Nanobody substitutions against an Archaeoglobales secondary thiamine-phosphate synthase

Target, the secondary thiamine-phosphate synthase enzyme: MIKVVEVELDTNEMADITDEVRRFVKESGKDEGAVLVFSKGSTGAVTTIEYEPGLKKDFPRVMERIAPYDDYYEHHKTWGDDNGSSHVKSAIVGTSLVVPFKNGELLLGTWQQIVVINFDTRRRRREVILQLLQAL

Starting nanobody, numbered sequentially along the chain: QVQLQESGGGLVQAGGSLRLSCAASGSISSMDTFGWYRQAPGKEREQVAGIVSSRIRVYADSVKGRFTISRDNDTVYLQMNSLKPEDTAVYYCAATEKDPSDPGKEIDYWGQGTQVTVSS

Every structure described here, and every gain, loss or lack of change in binding, is a computational estimate rather than a measurement.

1. What happens with R57K+V58N, in the binder's CDR2? Prediction: binding is far weaker, and the starting design remains the parent sequence. In the parent, Arg57 pairs backbone to backbone with target strand residue Glu6, while Val58 rests against target Lys3, Val5 and Glu20. The mutant has no reliable pose. Polar asparagine may suit that partly nonpolar patch poorly, but either substitution could be responsible.

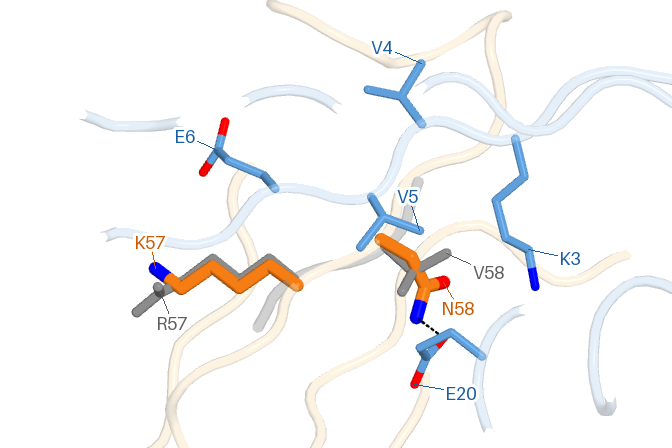
R57K+V58N near target Lys3, Val5, Glu6 and Glu20, with old side chains gray, new ones orange and target residues blue. Here and below, any dashes link polar atoms that lie close in one sampled model; the text counts only contacts that most of the models share.

2. How does G104R+E106D fare in CDR3? Prediction: this is a better predicted binder, and it becomes the parent sequence. Gly104 has no steady contact, whereas Arg104 hydrogen-bonds through its backbone to target Lys26. Asp106 keeps the salt bridge to Arg23 on the target helix and no longer lies near target Asp19. The shorter acid plausibly relieves repulsion, though the two contributions are not separated.

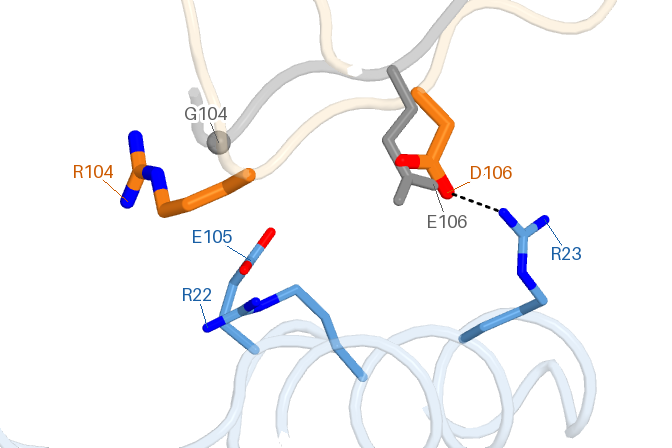
G104R+E106D with target Arg22, Arg23 and Glu105.

3. What does T33A do in CDR1? Prediction: the substitution is beneficial and is carried forward. Threonine and alanine both only graze target Arg23, so the effect seems indirect. Binder Val52 now lies against target Glu20, and Arg104 and Asp106 engage target Arg22. Meanwhile, binder Val58 leaves target Glu20, and Tyr37 and Arg55 lose hydrogen bonds to target Glu27 and Met14, respectively. A smaller side chain may let the loops settle differently.

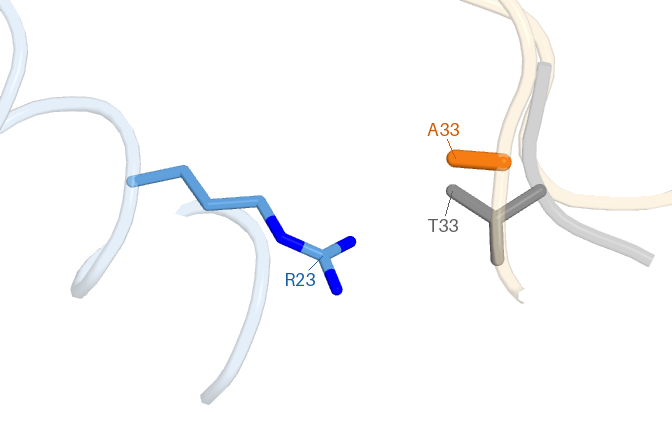
T33A beside target Arg23.

4. What follows from A33G+D106R? Prediction: the calculation disfavors this mutant, so the parent sequence stays. Gly33 has no persistent contact. Arg106 forms a salt bridge with target Asp19, replacing those Asp106 makes with target Arg22 and Arg23. Binder Gln47 and Arg104 also lose backbone hydrogen bonds to the helix. An acid probably suits the arginine pair better, although glycine's flexibility could contribute.

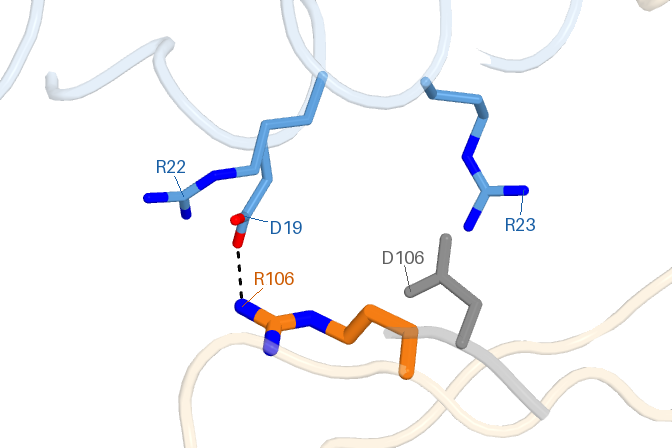
D106R with target Asp19, Arg22 and Arg23.

5. What is the effect of V52S+T96I+D108I, spanning CDR2 and CDR3? Prediction: binding is stronger, and this mutant becomes the parent sequence. Ser52 hydrogen-bonds to target Glu20, which valine only leans on, and binder Val58 regains its contact with that glutamate. Position 96 still just brushes target Arg23, and 108 has no steady partner before or after. A hydroxyl meeting a carboxylate is an appealing explanation, but serine is not tested alone.

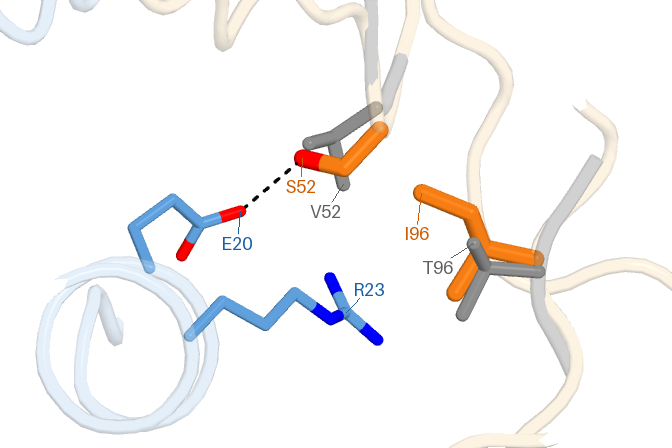
V52S+T96I with target Glu20 and Arg23.

6. How does R55G+I96F compare? Prediction: the effect is roughly neutral, and neither substitution is kept. In this parent, Arg55 pairs with the backbone of target Glu8, lies against Glu8 and Ala15, forms a salt bridge with Glu13 and again hydrogen-bonds to the Met14 backbone. Glycine gives these up and merely grazes target Glu6. Phe96 gains packing against target Arg23, while binder Asp102 approaches the like-charged target Glu105. Gains may offset losses, or Arg55 may matter less than its contacts suggest.

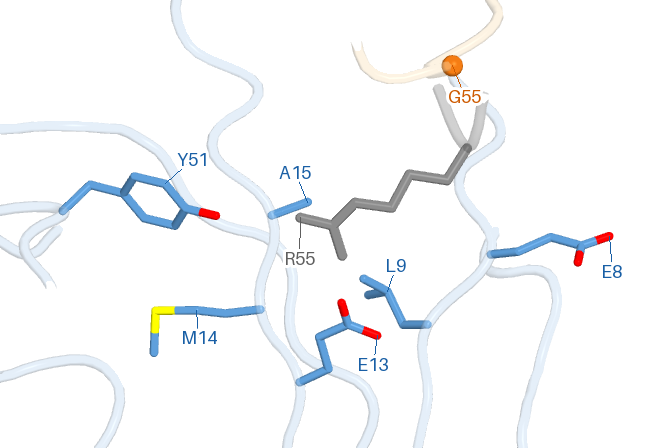
R55G with target Glu8, Glu13, Met14 and Ala15.

7. What about V58W+Y59Q in CDR2? Prediction: this is a much poorer predicted binder and is set aside. The parent's Val58 fits against target Lys3, Val5 and Glu20, and Tyr59 pairs with the backbone of target Val4 while covering Glu6. No dependable pose emerges for the mutant. Tryptophan may crowd the valine's site, and glutamine removes an aromatic surface.

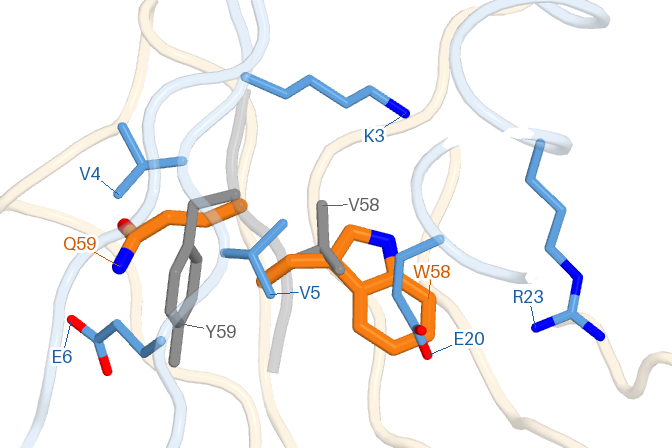
V58W+Y59Q laid onto the parent's pose, near target Lys3, Val4, Val5, Glu6 and Glu20.

8. Where does Y59V+K98R+R104Y lead? Prediction: the effect is negative, leaving the parent sequence unchanged. Val59 keeps the backbone bond to target Val4 but no longer covers Glu6. Arg98 retains lysine's salt bridge to target Asp19, yet comes near the positive Arg22. Tyr104 rests on target Glu105, giving up arginine's salt bridge there and its backbone bond to target Arg22. Any of these could be costly.

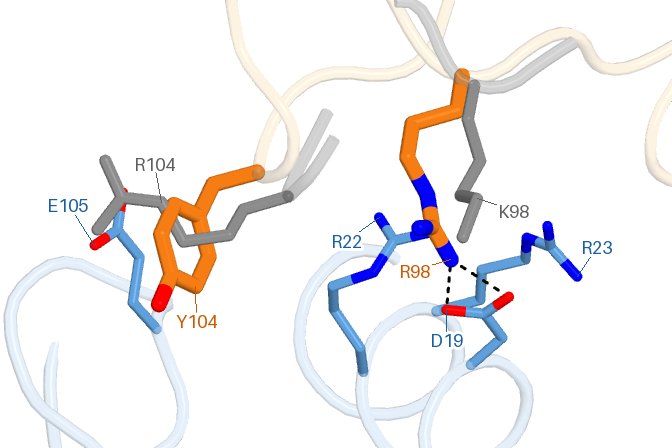
K98R+R104Y with target Asp19, Arg22, Arg23 and Glu105.

9. What does Y59F do on its own? Prediction: binding is essentially unchanged, and Tyr59 stays. Phenylalanine preserves both the backbone pairing with target Val4 and the packing against target Glu6. The tyrosine hydroxyl therefore appears dispensable.

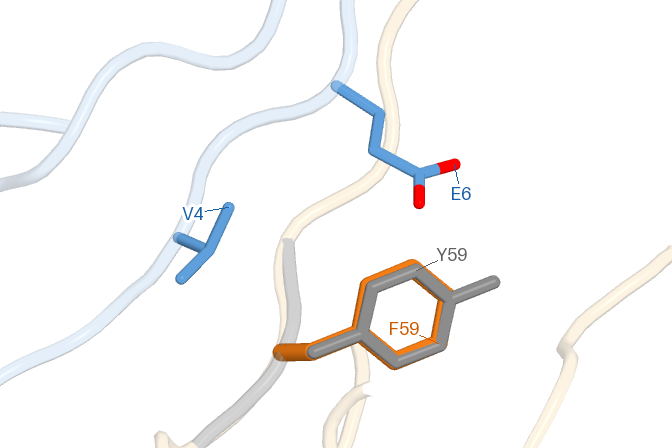
Y59F with target Val4 and Glu6.

10. How does R55G+I56T fare in CDR2? Prediction: the pair is strongly deleterious and is dropped. The parent's Arg55 engages the target around Glu8 and Glu13, and Ile56 rests on target Glu20, but the mutant cannot be placed with confidence. Since R55G is tolerated alongside I96F, suspicion falls on the smaller, more polar Thr56, though Phe96 may have masked a cost in mutant 6.

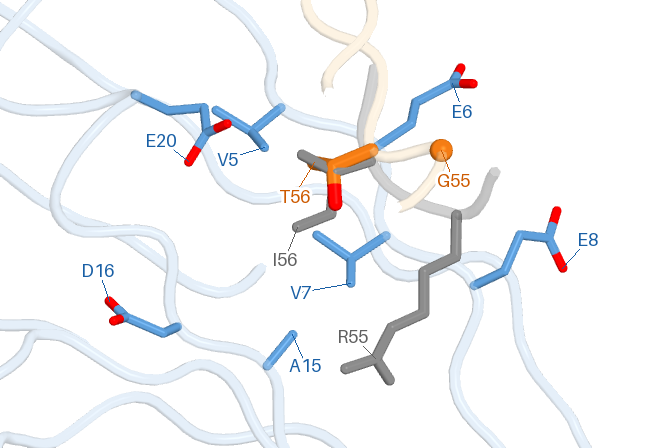
R55G+I56T laid onto the parent's pose, near target Val7, Glu8, Ala15 and Glu20.

11. What comes of R57S+Y59W? Prediction: binding is weaker, so the parent sequence is retained. Ser57 and Trp59 preserve the backbone pairing with target Glu6 and Val4, and tryptophan adds a hydrogen bond to Glu6 while still packing there. However, binder framework residue Asp61 loses its backbone bond to target Ile2. The larger ring may loosen that end of the paired strands.

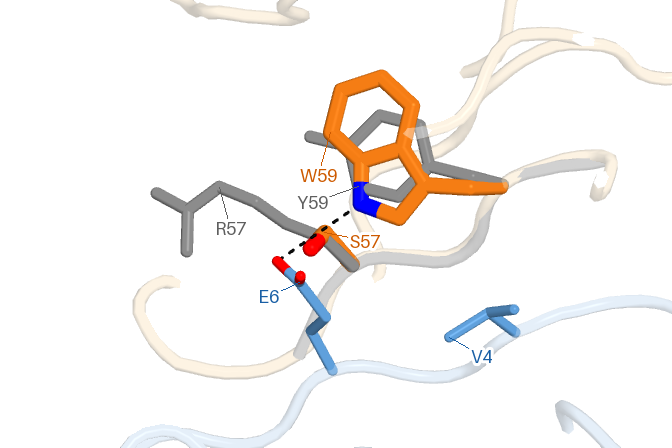
R57S+Y59W with target Val4 and Glu6.

12. What is the result of S53N+S54E+D106E? Prediction: the mutant is disfavored and is not kept. CDR2 positions 53 and 54 have no steady target contact in either form. Glu106 holds target Arg23 but loses the salt bridge to Arg22 and approaches Asp19 again. Binder Arg104 trades its backbone bond to target Arg22 for packing. Together with mutant 2, this suggests that aspartate's shorter reach fits better.

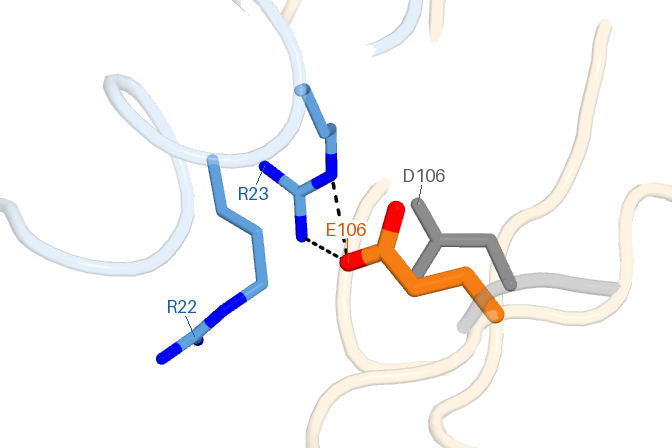
D106E with target Arg22 and Arg23.

13. How does Y59H+K98R compare with the parent sequence? Prediction: the effect is strongly negative, and both substitutions are discarded. His59 keeps the backbone bond to target Val4 but hydrogen-bonds to Glu6 instead of packing on it. Arg98 shifts from target Asp19 to Glu20 and presses against the like-charged Arg23. Binder Asp99 and Pro103 gain helix contacts, while Gln47, Asp61 and Arg104 lose backbone bonds to the target. Both the strand and the helix contacts seem disturbed, so the blame cannot be assigned.

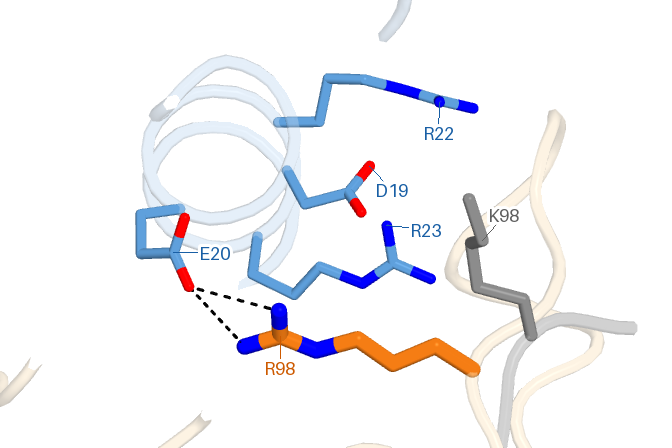
K98R with target Asp19, Glu20, Arg22 and Arg23.

14. What does K98P alone do in CDR3? Prediction: it gives a poorer predicted binder, so Lys98 stays. Proline loses lysine's packing and salt bridge with target Asp19, and a new bridge from binder Asp32 to target Arg23 apparently does not compensate. The missing charge is a likely cause, though proline also constrains the loop.

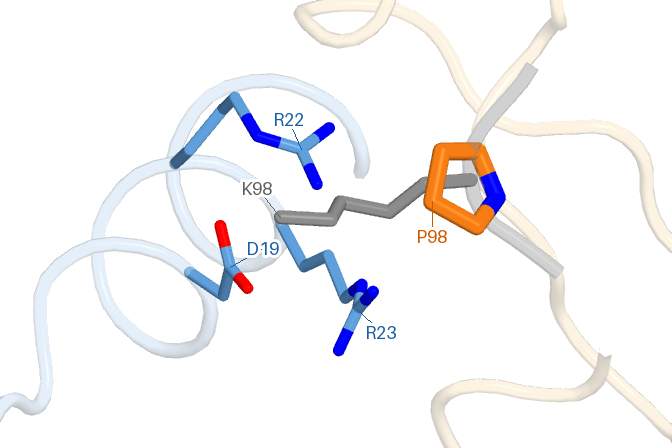
K98P with target Asp19, Arg22 and Arg23.

15. And Y59G? Prediction: the calculation strongly disfavors it, and the parent sequence stands. Tyr59 pairs with target Val4 and covers Glu6, whereas the glycine mutant finds no convincing pose. Glycine removes the packing surface and probably makes the binder strand too flexible to pair well.

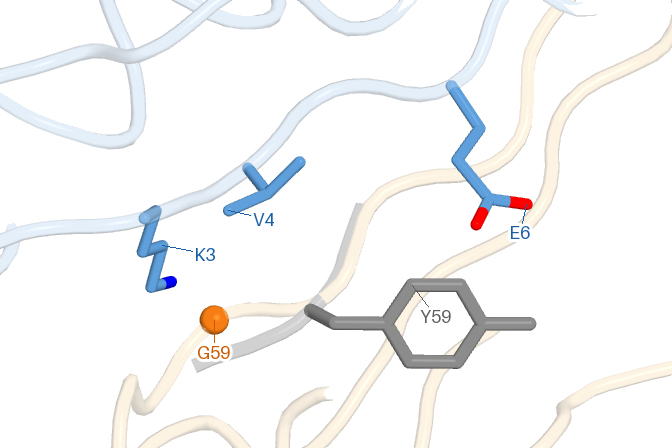
Y59G laid onto the parent's pose, near target Lys3, Val4 and Glu6.

16. What happens with R55V+Y59W? Prediction: the combination is deleterious and is left behind. Val55 keeps the backbone bond and packing at target Glu8 but loses Glu13, Met14 and Ala15. Trp59 keeps only the backbone bond to target Val4. As in mutant 11, binder Asp61 loses its bond to target Ile2, which points toward the shared tryptophan without isolating it.

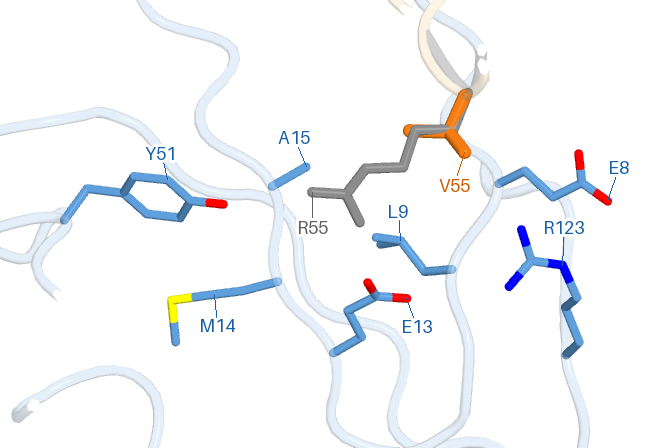
R55V with target Glu8, Glu13, Met14 and Ala15.

17. What is the effect of R57Q? Prediction: binding is much weaker, and Arg57 is retained. The mutant has no reliable pose, although arginine's only steady contact is its backbone pairing with target Glu6. Charge alone is an insufficient explanation, since the Ser57 mutant keeps its pose and the Lys57 mutant, which also carries V58N, does not. The contacts leave this result unexplained.

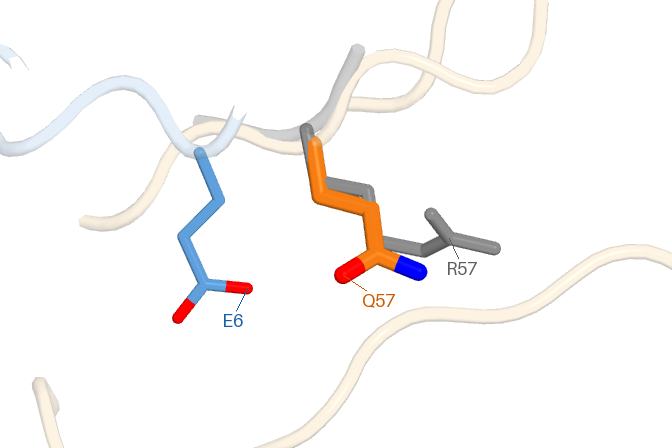
R57Q laid onto the parent's pose, beside target Glu6.

The best design is mutant 5, carrying T33A+V52S+T96I+G104R+E106D+D108I. It is a far better predicted binder than the start, and its interface is modelled with confidence.

Final sequence: QVQLQESGGGLVQAGGSLRLSCAASGSISSMDAFGWYRQAPGKEREQVAGISSSRIRVYADSVKGRFTISRDNDTVYLQMNSLKPEDTAVYYCAAIEKDPSDPRKDIIYWGQGTQVTVSS

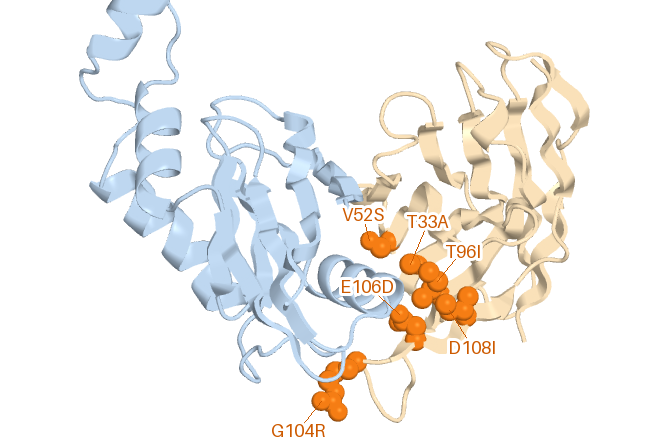
The final complex, with the target pale blue, the binder pale orange and side chains that differ from the start as orange spheres.

What does this target want from a binder? Along its strand from Ile2 to Glu8, the predictions favor backbone pairing through binder positions 55, 57, 59 and 61, supported by framework Gln47 at target Lys3 and Lys64 at target Glu6 and Glu127. They favor tyrosine or phenylalanine at 59, compact nonpolar residues such as Ile56 and Val58, and arginine at 57. Arg55 is well connected but may be replaceable.

On the target helix, they favor matching each charge: Lys98 for target Asp19, Asp106 for target Arg22 and Arg23, and the Ser52 hydroxyl for target Glu20, with Arg104 reaching loop residue Glu105 and a small alanine at binder position 33.

The calculations argue most directly against Gln57, Gly59 and Pro98 in the binder. On the evidence of combined substitutions only, they also disfavor Thr56, polar or bulky residues at 58, tryptophan or histidine at 59, arginine at 98, and a longer or positive side chain at 106.